Shaping a nanobody against a TrpR-like protein

A tryptophan, with another a helical turn away, stands out among the alanines and charged side chains of a helical stretch in the target, a TrpR-like protein of the YerC/YecD family from the Patescibacteria group. The sequence used here may be one domain of the protein.

Target sequence: MRTSTQKLNPSFKSQLIKTFAQTLLDLEKPQEAEVFLKDFFNDAELETFAKRLAVAYWLKKGRSYENIKRNIKISSATVSTIQNLMEKPGFKLAIKKMEAEEWANVWSQRIRKFVRK

Starting nanobody (VHH) sequence: QVQLQESGGGLVQPGGSLRLSCAASGDIFDIIVAGWYRQAPGHQRELVAVKIGGYKPIYTESVKGRFTISRDNARKMVYLQMNSLKPEDTAVYYCNALVFPDRFDGDDVAEYWGQGTQVTVSS

Co-folded model of the target and the binder:
Amino acid sequence: MRTSTQKLNPSFKSQLIKTFAQTLLDLEKPQEAEVFLKDFFNDAELETFAKRLAVAYWLKKGRSYENIKRNIKISSATVSTIQNLMEKPGFKLAIKKMEAEEWANVWSQRIRKFVRK
Amino acid sequence: QVQLQESGGGLVQPGGSLRLSCAASGDIFDIIVAGWYRQAPGHQRELVAVKIGGYKPIYTESVKGRFTISRDNARKMVYLQMNSLKPEDTAVYYCNALVFPDRFDGDDVAEYWGQGTQVTVSS
Repeated sequence: MRTSTQKLNPSFKSQLIKTFAQTLLDLEKPQEAEVFLKDFFNDAELETFAKRLAVAYWLKKGRSYENIKRNIKISSATVSTIQNLMEKPGFKLAIKKMEAEEWANVWSQRIRKFVRK
Repeated sequence: QVQLQESGGGLVQPGGSLRLSCAASGDIFDIIVAGWYRQAPGHQRELVAVKIGGYKPIYTESVKGRFTISRDNARKMVYLQMNSLKPEDTAVYYCNALVFPDRFDGDDVAEYWGQGTQVTVSS
């Protein structure tokens, strides 16, 4: 006889993950997001996740392993792992969001330069 | 491929108001830059307003305080609220967007223009 009175079943685990994702969506201001990240994760966790995102982005932009390793202090094994993960939908989504922000930065500088003349 | 469709132009008296709408459709991941330009007969097309990502909107001097650009990301809409209209605002108004496509393997942004909507301010 199986019982689930004291354990997390797969569908409840999925609900917990969905709740966490919704909490992330509700962090609308950069300040809110930074406070949440700093308090919710320890320093090692936060650094690991921030590096993972940056490395994925730089790999997408065509940077070499050697260039990346010098800028972030990360092993070749870790860079290779991230390269293999870049095809996953969650990584592709995150990279596209970062690219869109970079384009916005470029255009903001160009337009402000013209307006300030 | 992306289409921009303007609406909301028309004839209005001086001091009146109009709201222009621009509906964007197609392969859109993000509208990175949204803008409104206008062209009067015998003149060059000029910037009216531009909204870039999360940055403050930028307006040409002659419309500051009268016009407001805004957008609805969920509906992929761009708006221009035009208040205190003057005869000098008479022009064809064009929606412009720099779009990042929805394809996962696409990395090319592209610029699109609408067909234009006429705004006429006269008594």

Residues are numbered sequentially along each chain, not by an antibody scheme. Every structure and binding outcome described here is predicted by computation, and none is measured. Each trial alters the working design, the best sequence so far, and is compared with it. At first this is the starting nanobody, which cannot be placed on the target with confidence.

Trial 1 makes Asp30Leu/Tyr55Ile/Ile58Arg, and predicted affinity decreases. The binder's CDR1 loses a negative charge, while CDR2 loses an aromatic ring and gains a positive charge. Neither version has a reliable pose, so contacts cannot explain the result. The changes are dropped.

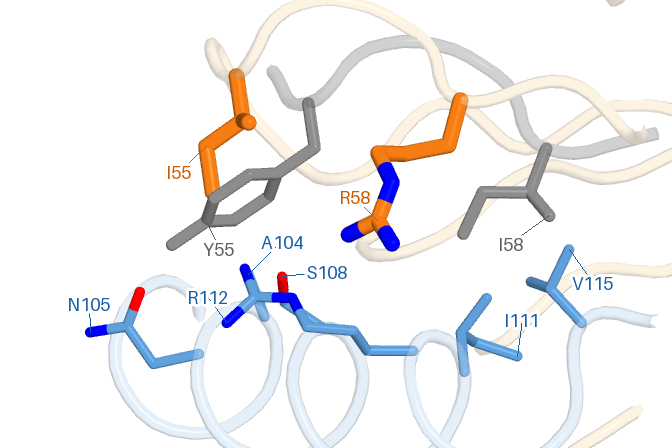
Binder changes Tyr55Ile/Ile58Arg with target Ala104, Asn105, Ser108 and Ile111, showing old side chains in gray, new ones in orange and target residues in blue. Here and below, any dashes link polar atoms that lie close in one sampled model; a bond that most other predictions lack is treated as absent in the text.

Trial 2, Ile32Leu/Ile52Leu, is expected to give a weaker binder. These CDR1 and CDR2 side chains stay hydrophobic and differ only in their branching. The placement remains too uncertain to suggest a cause, and both isoleucines stay.

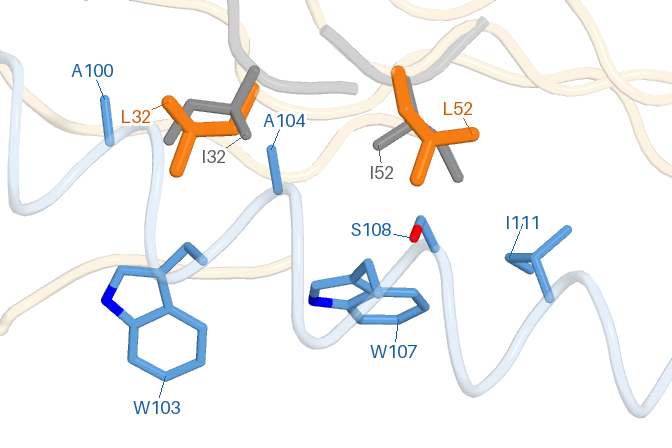
Binder changes Ile32Leu/Ile52Leu with target Ala100, Trp103, Ala104 and Trp107.

In trial 3, Phe29Asp reduces predicted binding. A small carboxylate replaces a large hydrophobic ring in CDR1. The ring may be useful, but without a dependable pose it has no identifiable partner. The starting sequence remains the working design.

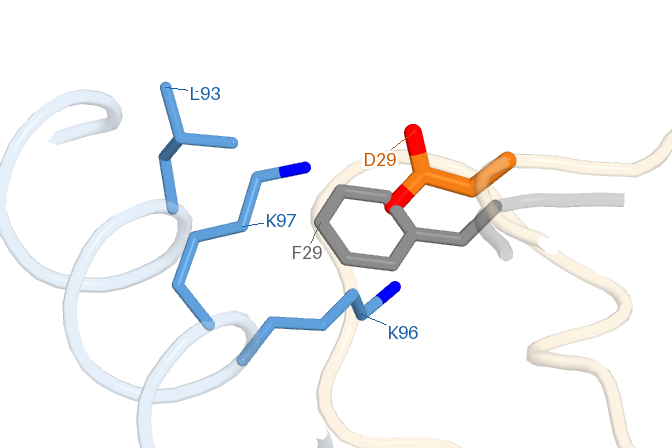
Binder change Phe29Asp with target Leu93, Lys96 and Lys97.

Trial 4 introduces Leu98Asp/Arg103Ser, and predicted affinity decreases. Both changes make CDR3 more negative, and the first also removes a hydrophobic side chain. There are still no trustworthy contacts to interpret, and neither change is kept.

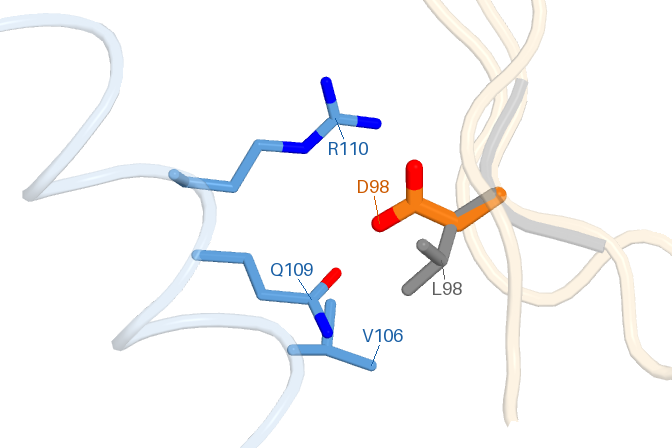
Binder change Leu98Asp, with the old binder laid onto the new pose, shown with target Val106, Gln109 and Arg110.

With Gly53Arg in trial 5, predicted affinity increases greatly. The nanobody now takes a well-defined position, with the new CDR2 arginine lying against target Ala100 and Ala104. These small residues, a turn apart, leave room on the helix for the hydrocarbon stem of a long side chain. Covering that patch probably helps, and replacing glycine may also stiffen the loop. This variant becomes the working design.

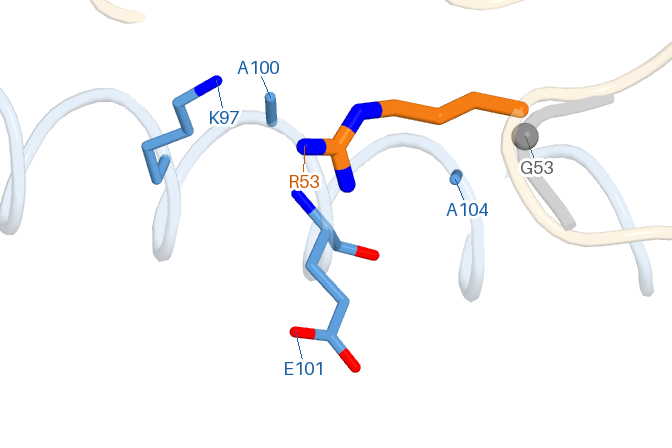
Binder change Gly53Arg with target Lys97, Ala100, Glu101 and Ala104.

Trial 6 combines Ile32Val/Val50Ile/Gly106Tyr, and predicted binding is sharply reduced. In the working design, Ile32 of CDR1 rests against target Ala100, Trp103 and Ala104, and Val50 of CDR2 meets target Ile111. Gly106 of CDR3 has a backbone hydrogen bond with target Lys96. The variant no longer docks convincingly. Altered packing or the loss of glycine's flexibility could be responsible, but the changes cannot be separated, and all are discarded.

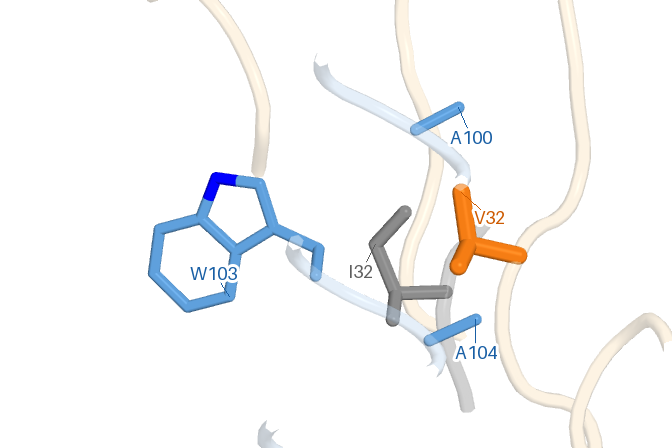
Binder change Ile32Val with target Ala100, Trp103 and Ala104.

Trial 7, Phe29Gln, is expected to yield a much weaker binder. The CDR1 phenylalanine lies against target Leu93, Lys96, Lys97 and Ala100, whereas with glutamine the whole pose becomes uncertain. Lysines are charged only at their tips, and their stems can form a hydrophobic bed with neighboring leucine and alanine. A polar amide probably suits that bed poorly, in keeping with the earlier aspartate result. The binder retains Phe29.

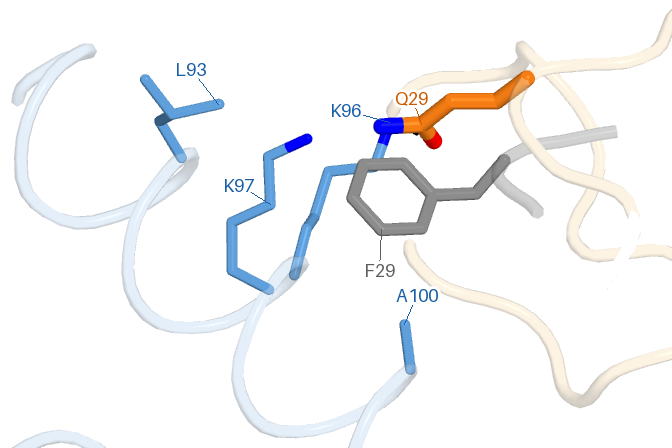
Binder change Phe29Gln with target Leu93, Lys96, Lys97 and Ala100.

Trial 8 makes Tyr55Arg/Asp108Glu, and predicted binding is improved. The CDR2 tyrosine contacts target Ala104 and Ser108 and hydrogen-bonds to Asn105 and Ser108. Arginine gives up Ser108, keeps the other partners and adds a salt bridge to target Glu101. In CDR3, Asp108 sits against target Trp103, which the glutamate only grazes. The salt bridge is the likelier source of the gain, although the trial does not isolate it. Both changes enter the working design.

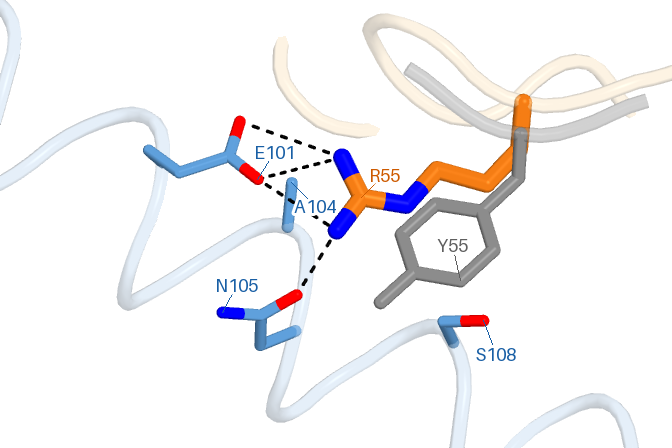
Binder change Tyr55Arg with target Glu101, Ala104, Asn105 and Ser108.

In trial 9, Arg53Gly/Arg55Tyr, predicted affinity decreases steeply. In the working design, both arginines now form salt bridges with target Glu101 and touch target Ala104, although binder Arg53 also lies near the like charge of target Lys97. Restoring the original residues leaves no reliable pose. The variant differs from the start only by Asp108Glu, so that change alone is not enough to settle the nanobody on the target. The arginines stay.

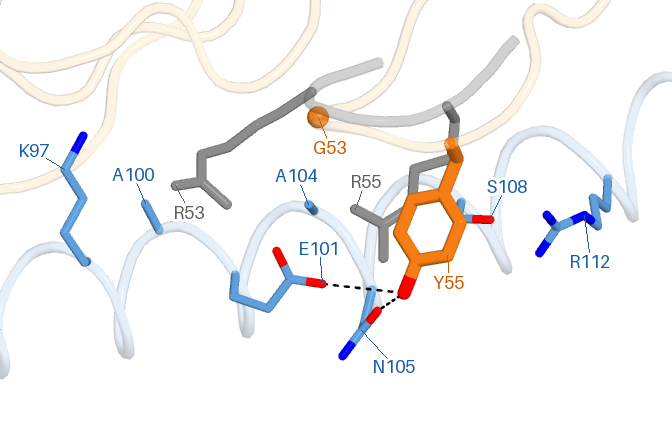
Binder changes Arg53Gly/Arg55Tyr with target Lys97, Ala100, Glu101, Ala104 and Asn105.

Arg53Met, in trial 10, reduces predicted binding. Methionine still covers target Ala100 and Ala104 and avoids the repulsion from Lys97, but it cannot form the salt bridge to Glu101. Other contacts shift: binder Asp30 pairs with target Lys97, for example, while binder Phe100 leaves target Trp103. The comparison suggests that a long side chain supports the pose and that arginine's charge adds something further. The working design keeps Arg53.

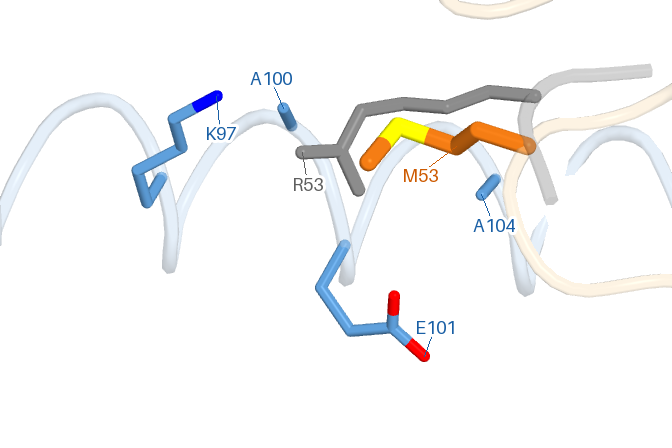
Binder change Arg53Met with target Lys97, Ala100, Glu101 and Ala104.

Trial 11 introduces Phe29Ile/Asp102Ser/Val109Thr, and the result is expected to be a far weaker binder. Isoleucine still touches target Lys96 and has a backbone hydrogen bond with Lys97, but it lacks the ring's contacts with Leu93 and Ala100. In CDR3, Ser102 loses the aspartate's glancing contact with target Lys96, while Thr109 stays against target Trp103. The backbone hydrogen bond between binder Pro101 and target Lys96 also disappears. Hydrophobicity alone may be insufficient at binder position 29, though any of the changes could contribute. None is carried forward.

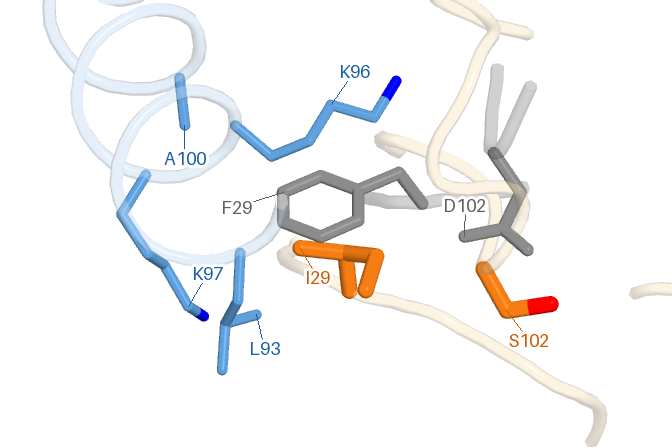
Binder changes Phe29Ile/Asp102Ser with target Leu93, Lys96, Lys97 and Ala100.

After Leu98Met/Asp107Glu in trial 12, predicted binding is essentially unchanged. Both positions are in CDR3. Methionine meets target Trp107 as leucine does. The longer acid moves its salt bridge from target Lys61 to Lys60, keeps a backbone hydrogen bond with target Trp103 and remains near the like charge of target Glu99. Similar interactions appear to replace one another, and the working design stands.

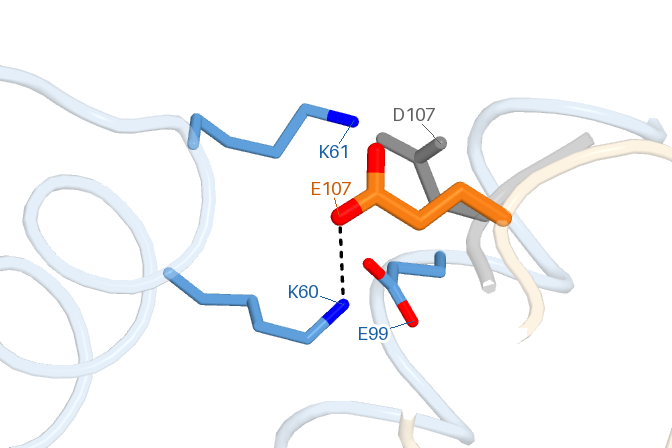
Binder change Asp107Glu with target Lys60, Lys61 and Glu99.

Trial 13 makes Arg53Tyr/Arg55Lys/Leu98Phe, and predicted affinity decreases greatly. The changes remove both arginines that pair with target Glu101 and put a rigid ring in place of the leucine against target Trp107. No credible pose remains. Lysine preserves a positive charge but lacks arginine's broad, flat hydrogen-bonding group, which may matter here. Either new ring could equally be at fault, and the set is rejected.

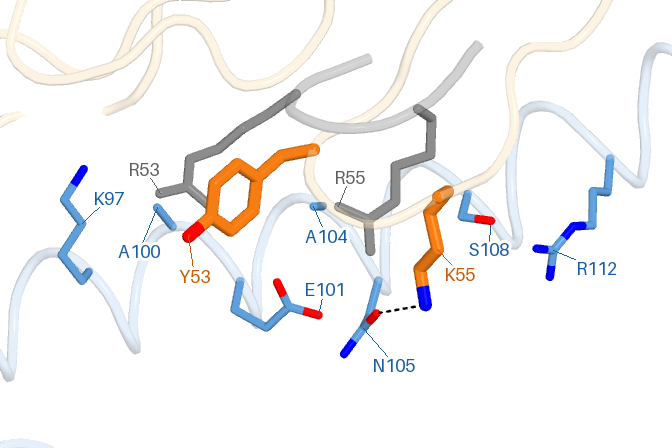
Binder changes Arg53Tyr/Arg55Lys with target Lys97, Ala100, Glu101, Ala104 and Asn105.

Trial 14, Asp30Glu/Gly54Arg/Val109Pro, is expected to give a stronger binder. In CDR1, Asp30 only brushes target Ala100, whereas glutamate, one methylene longer, forms a salt bridge with target Lys97. This may also offset the repulsion between that lysine and binder Arg53. Position 54 in CDR2 makes no lasting target contact as either residue. In CDR3, proline keeps valine's contact with target Trp103 and may restrain the loop.

Packing also shifts elsewhere. Binder Ile58 takes over from Val33 and Ile52 against target Ile111, binder Glu111 reaches target Trp107, and binder Phe100 leaves target Trp103. No single change can be credited, and all three join the working design.

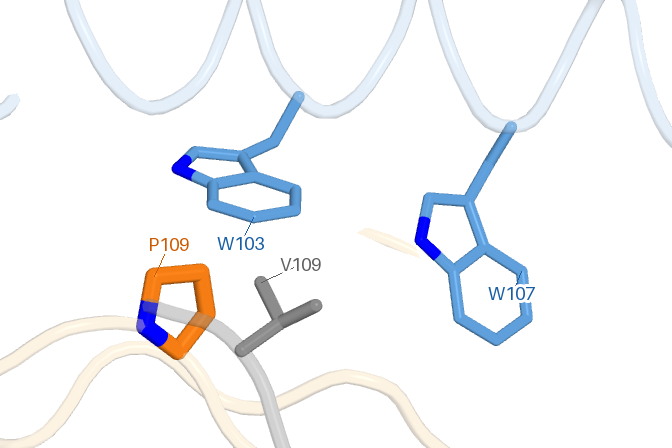
Binder change Val109Pro with target Trp103 and Trp107.

In trial 15, Phe29Trp/Leu98Arg leaves predicted affinity about the same. Tryptophan lies on target Lys96 and Lys97 but misses Leu93. Arginine takes leucine's place against target Trp107, a reasonable exchange because an indole ring can accommodate either a hydrocarbon chain or a cation. Binder Leu47 gains contact with target Val115, while binder Phe100 and Pro101 lose their interactions with target Lys96. Gains and losses seem to balance, and the changes are not adopted.

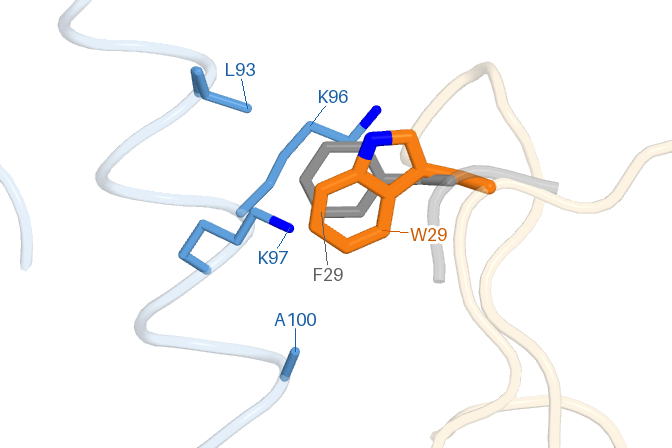
Binder change Phe29Trp with target Leu93, Lys96, Lys97 and Ala100.

Trial 16 combines Ile32Thr/Arg55Leu/Phe104Pro, and predicted binding is greatly reduced. Threonine preserves isoleucine's contacts with target Ala100 and Ala104, though it is more polar. Leucine loses the arginine's salt bridge to target Glu101, its hydrogen bond to Asn105 and its packing against Ala104, and merely skims Ser108 and Arg112. In CDR3, proline gives up the phenylalanine's contact with target Lys92. Binder Arg54 now pairs with target Glu101, but this apparently does not make up for the combined losses. The working design is retained.

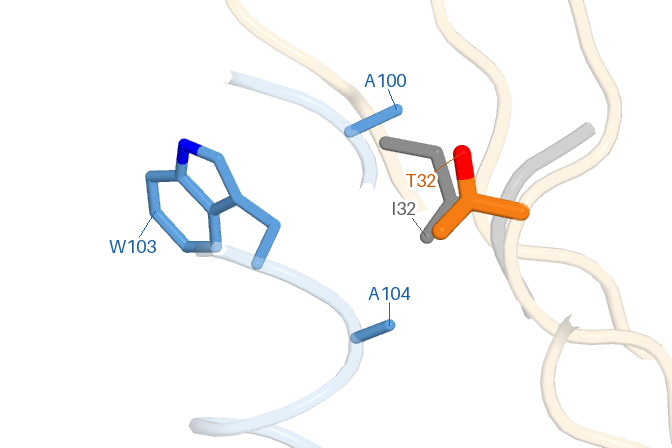
Binder change Ile32Thr with target Ala100, Trp103 and Ala104.

Trial 17 makes Phe29Trp alone, and predicted binding is about unchanged. Like phenylalanine, tryptophan rests on target Leu93, Lys96 and Lys97. Backbone hydrogen bonding with target Lys96 passes from binder Pro101 to Asp102 and Asp105. The patch seems to accept either aromatic ring, with no clear reward for the larger one, and the binder keeps Phe29.

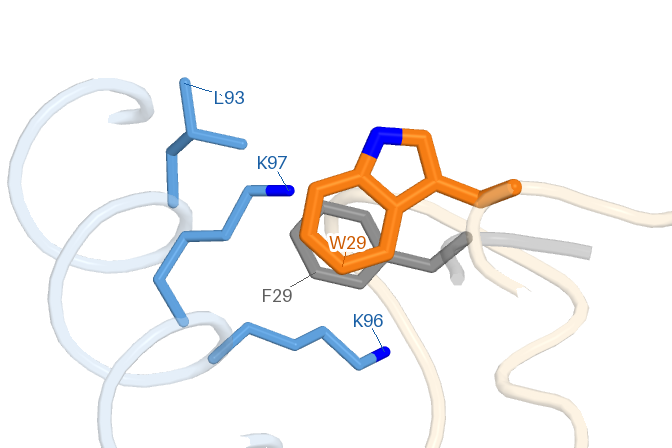
Binder change Phe29Trp with target Leu93, Lys96 and Lys97.

The best design overall is the one from trial 14, which carries Asp30Glu/Gly53Arg/Gly54Arg/Tyr55Arg/Asp108Glu/Val109Pro. It is expected to be a far stronger binder than the starting nanobody, and its interface is predicted with moderate confidence.

Final sequence: QVQLQESGGGLVQPGGSLRLSCAASGDIFEIIVAGWYRQAPGHQRELVAVKIRRRKPIYTESVKGRFTISRDNARKMVYLQMNSLKPEDTAVYYCNALVFPDRFDGDEPAEYWGQGTQVTVSS

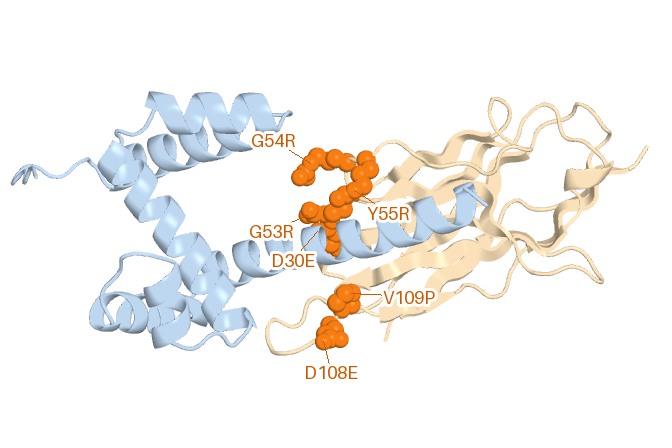
The whole final complex, with the target in pale blue, the binder in pale orange and the side chains that differ from the start as orange spheres.

Against this target, the predictions favor long, positively charged CDR2 side chains that lie across the target's Ala100 and Ala104 patch and reach its Glu101. Arginine at binder position 53 has the clearest support, since it outperforms both glycine and methionine in single changes. Arginine at position 55, which also hydrogen-bonds to target Asn105, appears favored as well, though only in combined changes. In CDR1, the predictions favor phenylalanine or tryptophan at position 29, against target Leu93 and the stems of Lys96 and Lys97. More tentatively, they favor a glutamate at position 30 to pair with target Lys97.

The rest of the modelled interface relies largely on packing. Binder Ile32 covers the target's alanines, binder Pro109 meets target Trp103, and binder Leu47, Val50 and Ile58 cover the patch of target Ile111, Phe114 and Val115. The CDR3 backbone adds hydrogen bonds to target Lys96. Binder position 98, against target Trp107, appears to tolerate leucine, methionine or arginine. The predictions argue against aspartate or glutamine at binder position 29, against glycine at position 53, and against sets of changes that take away the arginines facing target Glu101.